Q: The target is a DUF615 domain-containing protein from Gammaproteobacteria.

Target sequence: MAIHELRDPFRRRAASHHVLTEINGDMQLADILLAEDYRDTVVAQVSDVVEDQIAKRKGLSGAGIRTALKMAKANRPDILPVVINRLLPDFCEALEPHFQAFLASDETDFPRFVSQREEDIQEAMLSVTDARAEHSQNKTFKKMYRQLRGTAGQEVRAILPRLAALVQARLPA

Starting minibinder sequence: SIPDLKAELERLGKEFQARYKDLQAAVAKLNAVDPNDPKLPDEDIEAFFTLFGAGFNYYVQLGKLRDAIKAAN

Here is the predicted structure of the unmutated complex.
């Protein structure tokens, strides 16, 4: 009781009508990650997480992905941040139900919350890119995405701890 | 047999060359996307993933050729 009140300093304690407003309006993932003064920082941080994962990805698939990134950057050095920035709102939307479940839970450590739900969160993230592939009329993209999709879950799961830590760093103390 | 193995290595070599052409085409496609489009179109996203898929396929095919060569020795 007292601990929960100290843990949530911006929550307003009010009548039941205001409690519903606070739950829905207090904090959304998009508010945290897409804030005008912070979005570029988030995109850069996520880009570093993704690039580090690509750098350490094992096997021939890793070599292929690293080569592709190097070739992309040769003419488009900012391509990874550009793609991440474009997809970030969709990821925030897909992850919002999980973020709200975290806020409603007794858990205070978002990385730990995520670690207990990795498959669900992985699939929520992949649903964003799966939907784009499904609705695209670009046959080459659809074919190539299918090739990548087979191992995408493992790669997304590998970066979840660092992505969760980025969210945690923005949460109020 | 040696003739069957030689035919298989030639087939894999041609498939490897095809995957290299796919990779070159994917790079060309990404480079052709207009970076000054005021709507950041899905074309950048699609070209980016296409290039990653082509890179993946190229190296998978390289591995198949390498493994076939090792098996021949």
């Amino acid at each position: 009781m007292a601990i929960h009140e100290l843990r949530d300093p911006f929550r307003r304690r009010a009548a039941s009508h205001h409690v519903l407003t606070e739950i829905n309006g207090d904090m959304q993932l998009a508010d945290i990650l897409l804030a005008e003064d912070y979005r570029d920082t988030v995109v850069a941080q996520v880009s570093d997480v993704v690039e580090d994962q690509i750098a350490k990805r094992k096997g021939l698939s890793g070599a292929g992905i690293r080569t592709a990134l190097k070739m992309a950057k040769a003419n488009r050095p900012d391509i990874l941040p550009v793609v991440i920035n474009r997809l970030l709102p969709d990821f925030c939307e897909a992850l919002e139900p999980h973020f709200q479940a975290f806020l409603a839970s007794d858990e205070t450590d978002f990385p730990r919350f995520v670690s207990q739900r990795e498959e669900d969160i992985q699939e929520a993230m992949l649903s964003v890119t799966d939907a784009r592939a499904e609705h695209s009329q670009n046959k080459t993209f659809k074919k190539m995405y299918r090739q990548l999709r087979g191992t995408a879950g493992q790669e997304v799961r590998a970066i979840l701890p660092r992505l969760a830590a980025l969210v945690q760093a923005r949460l109020p103390a | 047999s040696i003739p069957d193995l030689k035919a298989e290595l030639e087939r894999l070599g041609k498939e490897f060359q095809a995957r290299y052409k796919d990779l070159q085409a994917a790079v060309a496609k990404l480079n052709a996307v207009d970076p000054n489009d005021p709507k950041l179109p899905d074309e950048d996203i699609e070209a980016f993933f296409t290039l990653f898929g082509a890179g993946f396929n190229y190296y998978v095919q390289l591995g198949k050729l390498r493994d076939a060569i090792k098996a021949a020795n």

A: Structures and outcomes here are computed rather than measured, with each effect reflecting how a predicted interface is rated.

Q: What happens when the binder takes E to W at position 46 and T to Y at position 50?

A: A large loss is predicted, so the starting design remains the parent sequence. In the binder's second helix, E46 hydrogen-bonds to target S136 and N138 and rests against F141, while T50 meets target M144. The mutant cannot be placed reliably, so its contacts are unknown. Two bulky rings may crowd this patch.

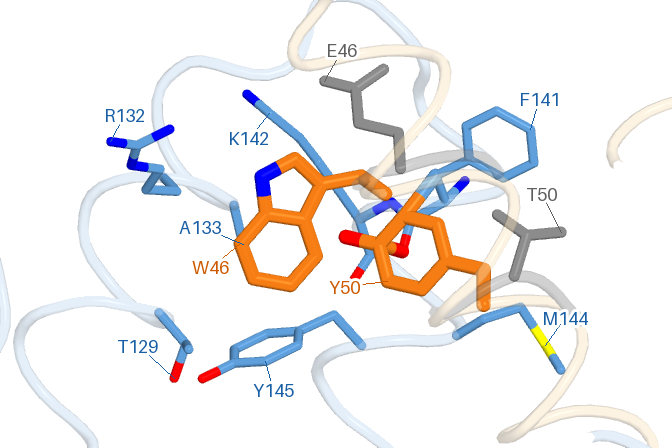
E to W at position 46 and T to Y at position 50 near target F141 and M144, with old side chains gray, new ones orange and target residues blue. Dashes in these pictures mark polar contacts in a single prediction; only those that persist from model to model count as bonds in the text.

Q: And F to I at position 52?

A: This mutation is predicted to be advantageous and enters the parent sequence. Both side chains sit against target I65, A68, L69 and L148, but binder I45 now also reaches target V83, and binder F48 reaches target L69. The smaller hydrophobic residue may let the second helix settle closer.

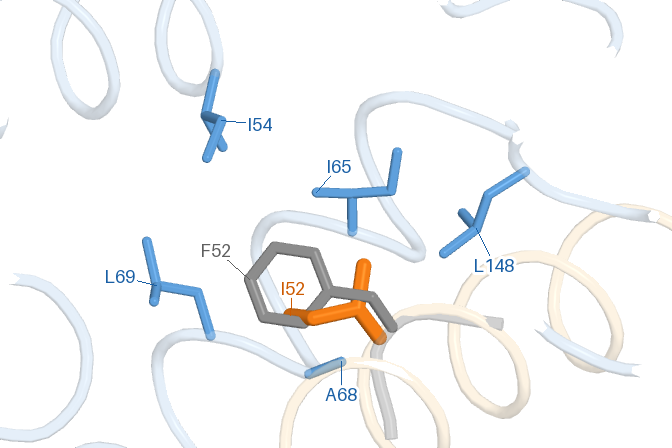
F to I at position 52, beside target I65, A68, L69 and L148.

Q: What about N to L at position 31 with Y to T at position 59?

A: The pair brings a large predicted loss and is dropped. In the first helix, L31 still touches target N75 but cannot keep the hydrogen bond. T59 retains target L60 and G64 and bonds to the L60 backbone, yet gives up A63 and T67. Either mutation could be responsible.

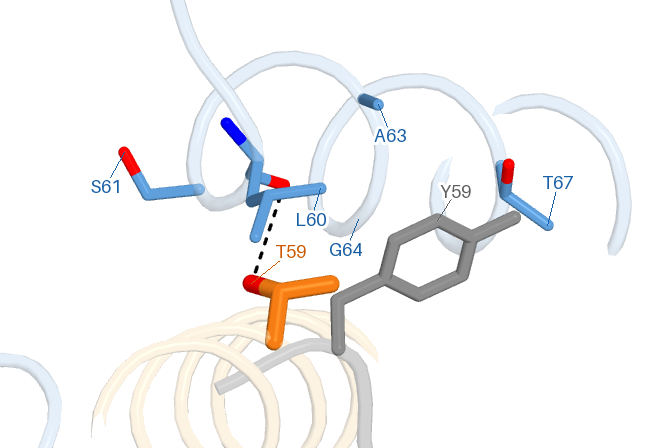
Y to T at position 59, with target L60, A63, G64 and T67.

Q: How does A to L at position 54 fare?

A: It is predicted to be severely damaging, so A54 stays. Alanine only grazes target M144, whereas leucine presses against it. Binder D22 and T50 lose their own contacts with that methionine, and binder N31 loses its hydrogen bond to target N75. Leucine seems to make its contact at the expense of others.

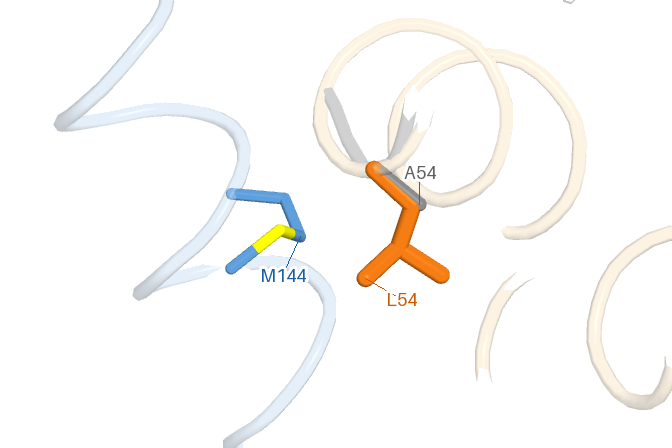
A to L at position 54, next to target M144.

Q: Next is D to E at position 42 with I to F at position 52. What follows?

A: A large predicted loss, and neither is kept. E42 preserves the salt bridge to target R132. F52 touches the same residues as I52, but the neighboring contacts gained with isoleucine disappear. Undoing that earlier gain probably contributes, while the share due to E42 is unclear.

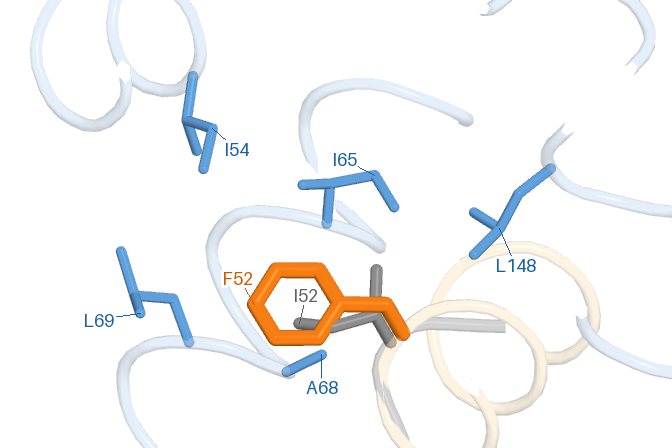
I to F at position 52, among target I65, A68, L69 and L148.

Q: Suppose A to L at position 54 comes with F to D at position 56?

A: That step is predicted to be strongly damaging and is set aside. L54 again meets target M144. D56 hydrogen-bonds to target S61 and Q147 but loses the ring's contact with L148. A charge beside target I65 may be costly, though L54 alone already gives a large loss.

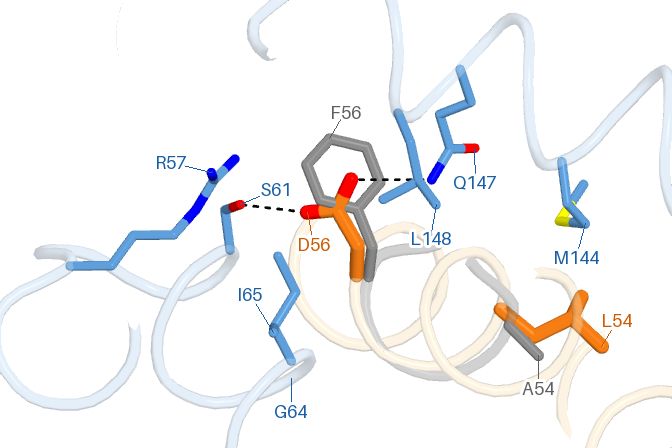
F to D at position 56 and A to L at position 54, near target S61, I65, M144 and Q147.

Q: What does L to A at position 23 do?

A: The prediction is a loss, leaving the parent sequence as it is. From the first helix, L23 lies against target M71, while alanine merely brushes target N75. Binder V27 and L30 also lose contacts as E15 and F16 gain some, suggesting that a larger side chain helps seat this helix.

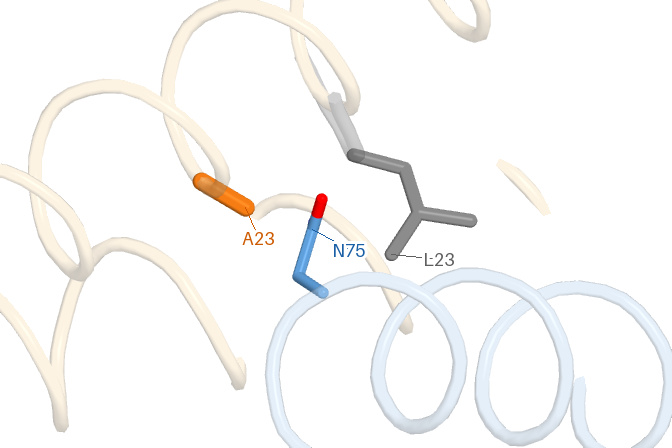
L to A at position 23 near target N75, with the old binder overlaid on the new pose.

Q: And D to G at position 44?

A: It is predicted to be tolerated, with no gain to carry forward. D44 forms salt bridges with target R76 and R86, and glycine makes no lasting contact. Those bridges appear dispensable, perhaps because binder L40 picks up target I79 and V82.

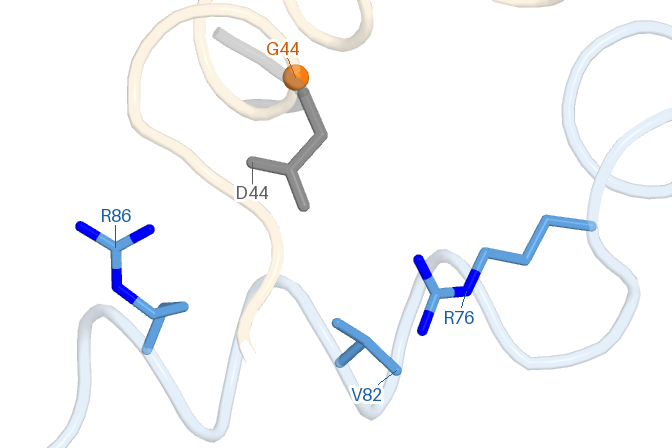
D to G at position 44, with target R76, V82 and R86.

Q: How about E to I at position 46?

A: The predicted effect is neutral, and E46 remains. Isoleucine gives up the hydrogen bonds to target S136 and N138 but lies against N138 and F141. Losing those bonds is therefore unlikely to explain the first step by itself.

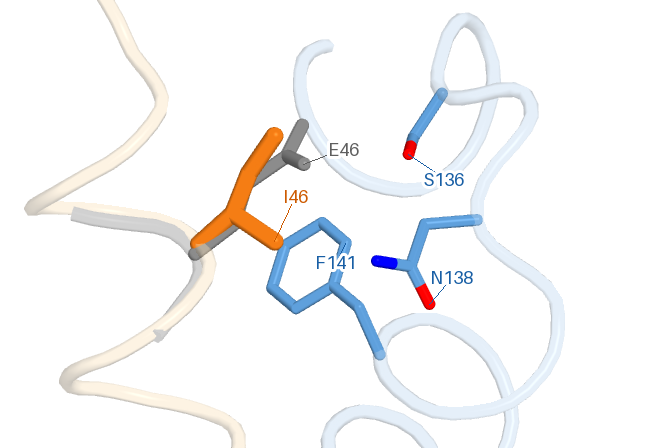
E to I at position 46, beside target S136, N138 and F141.

Q: What comes of F to V at position 48 plus F to Y at position 56?

A: Together they are predicted to be damaging and are not retained. F48 spans target L69, A72, I79, L80 and V83, of which valine reaches only I79 and V83. Y56 keeps the partners of F56, so the contacts point toward position 48.

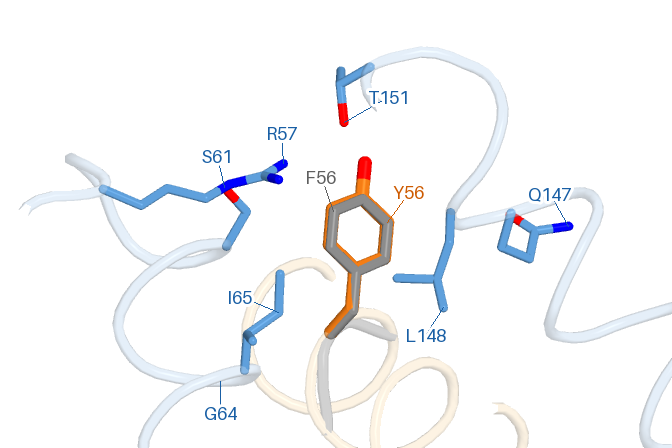
F to Y at position 56, near target S61, I65, Q147 and L148.

Q: And F to V at position 48 alone?

A: This too gives a predicted loss, so F48 stays. Valine now touches only target I79, and binder N31 parts from target N75. The mutation is costly without any change at position 56, probably because valine cannot cover such a broad hydrophobic patch.

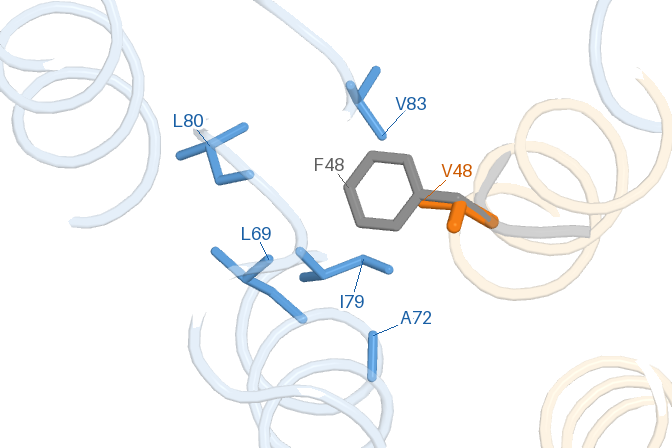
F to V at position 48, with target L69, A72, I79, L80 and V83.

Q: What about L to F at position 23 with F to I at position 56?

A: A gain is predicted, and both join the parent sequence. F23 trades target M71 for A72, N75 and I79, while binder F16 settles onto target T67, A68 and M71. I56 keeps target S61 and I65 but releases Q147 and L148. The helices may fit better this way, though neither mutation can be credited separately.

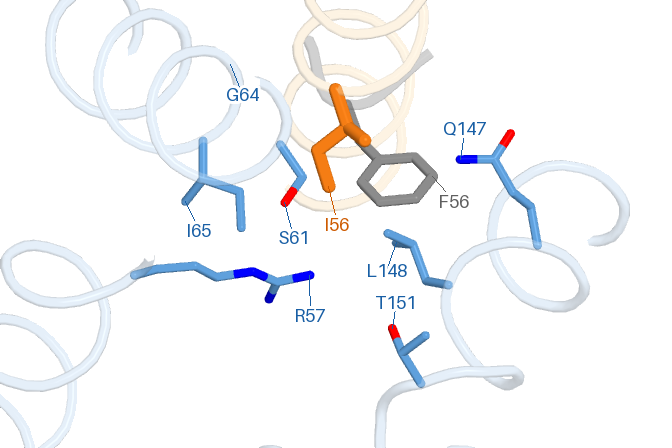
F to I at position 56, alongside target S61, I65, Q147 and L148.

Q: Does I to Q at position 45 matter?

A: Little change is predicted, and the parent sequence keeps I45. Glutamine holds on to target V83 and R86 but not L87, and binder D44 gains a salt bridge to target R76. The site appears to accept a polar side chain long enough to pack.

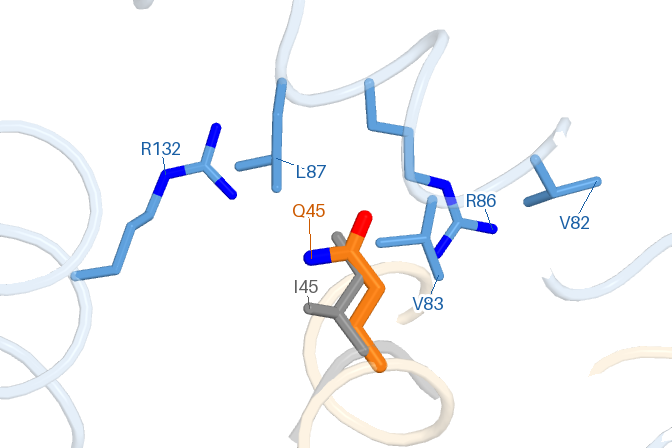
I to Q at position 45, near target V83, R86 and L87.

Q: How do N to F at position 57 and Y to R at position 59 fare?

A: They are predicted to be heavily damaging and are discarded. F57 replaces a hydrogen bond to target Q147 with simple packing. R59 keeps target L60, A63 and G64 but loses T67. A charge may suit this largely nonpolar surface poorly, although the two effects are not separated.

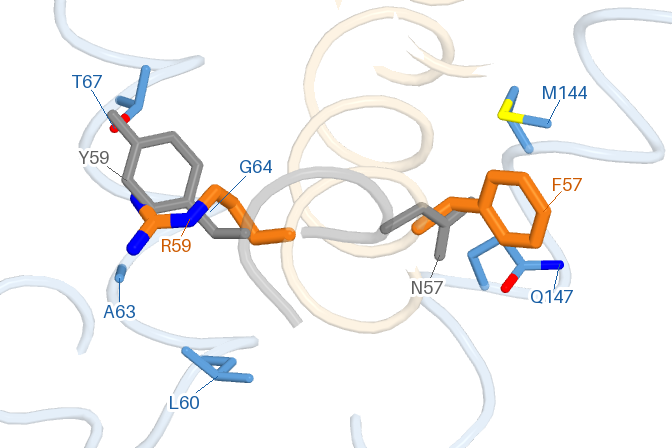
Y to R at position 59 and N to F at position 57, with target L60, T67 and Q147.

Q: And Y to F at both positions 20 and 59?

A: This step is predicted to be tolerated, without displacing the tyrosines. F20 still lies against target M71 and N75, and F59 against target L60, A63, G64 and T67. The hydrogen bonds to N75 and T67 vanish, suggesting that the rings matter more than their hydroxyls.

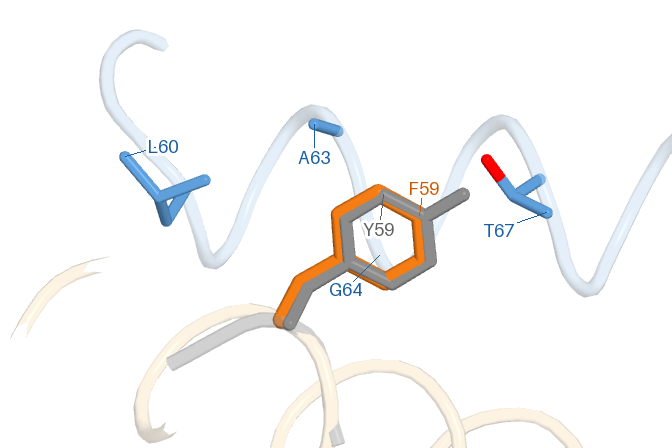
Y to F at position 59, beside target L60, A63, G64 and T67.

Q: What happens with P to I at position 41?

A: It yields a predicted gain and becomes part of the parent sequence. Near the start of the second helix, proline's backbone hydrogen bond to target R86 gives way to isoleucine packing against that arginine. Binder D42 gains a salt bridge to R86, while binder D44 switches from R86 to target R76. Both the packing and the rearranged charge pairs may help.

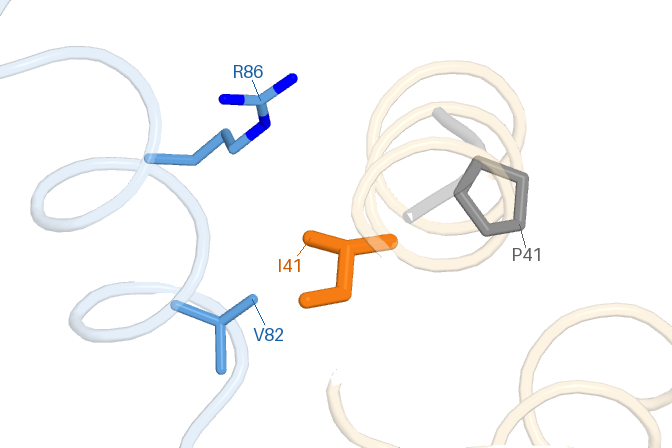
P to I at position 41 near target V82 and R86, with the old binder overlaid on the new pose.

Q: What about Q to N at position 24?

A: The prediction is essentially unchanged, so Q24 stays. Both amides touch and hydrogen-bond to target N75, so the shorter one apparently suffices. Nearby, binder Y20 shifts its hydrogen bond from N75 to the backbone of target M71.

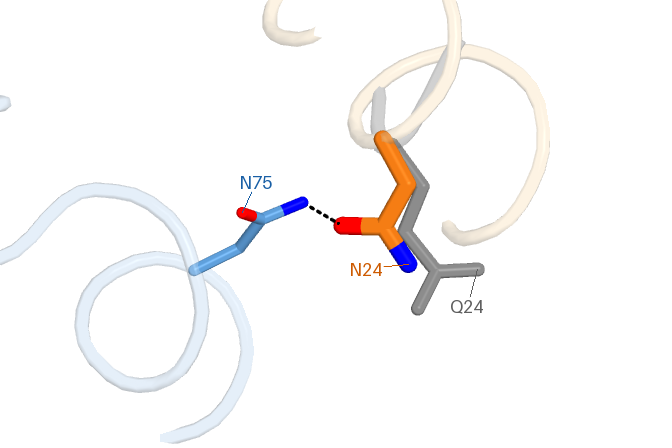
Q to N at position 24, next to target N75.

Q: And G to W at position 53 with A to Y at position 54?

A: The pair is predicted to be tolerated but is not adopted. The original residues hardly reach the target. W53 meets target M144, Q147 and L148, hydrogen-bonding to Q147, and Y54 meets M144. Binder R19 and T50 lose contacts around target T140, possibly offsetting this. Size alone thus cannot explain the loss with L54, and the contacts leave the difference unresolved.

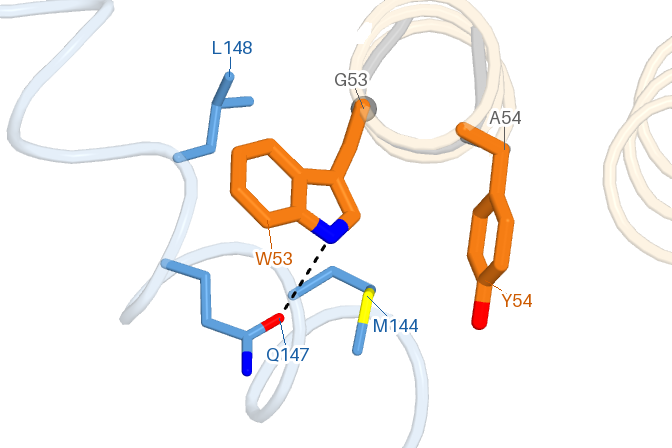
G to W at position 53 and A to Y at position 54, with target M144, Q147 and L148.

Q: Which design comes out best overall?

A: The one with F23, I41, I52 and I56, a large predicted gain over the start with a confidently modelled interface: SIPDLKAELERLGKEFQARYKDFQAAVAKLNAVDPNDPKLIDEDIEAFFTLIGAGINYYVQLGKLRDAIKAAN

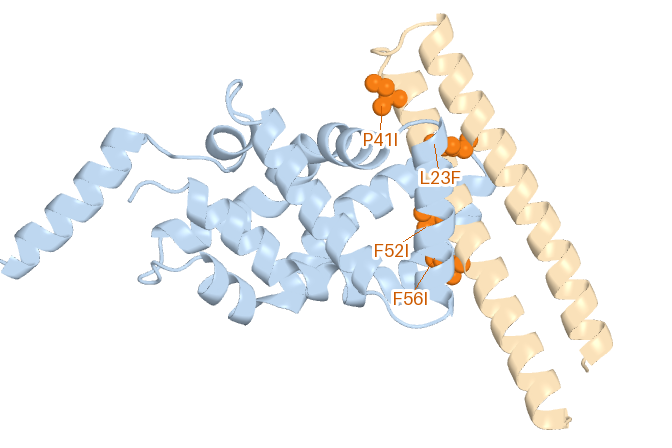
The whole final complex, with the target pale blue, the binder pale orange and side chains that differ from the start as orange spheres.

Q: What does this target want from a binder?

A: The predictions favor a hydrophobic second helix with side chains sized to each site. That means a broad ring at 48 over target L69, I79 and V83, and isoleucine rather than phenylalanine at 52 against target I65 and A68. Paired mutations also support an aromatic residue at 59 by target L60 and T67, and I56 combined with F23, which joins F16 and Y20 in seating the first helix.

Around target R76, R86 and R132, they favor isoleucine at 41 with acidic D42 and D44 nearby, although D44 is replaceable. Positions 24, 45 and 46 also allow some variation, and several hydrogen bonds appear optional when packing survives.

They disfavor alanine at 23, valine at 48 and leucine at 54. Less certainly, since these appear only in pairs, they argue against aspartate at 56, threonine or arginine at 59, and large rings at both 46 and 50.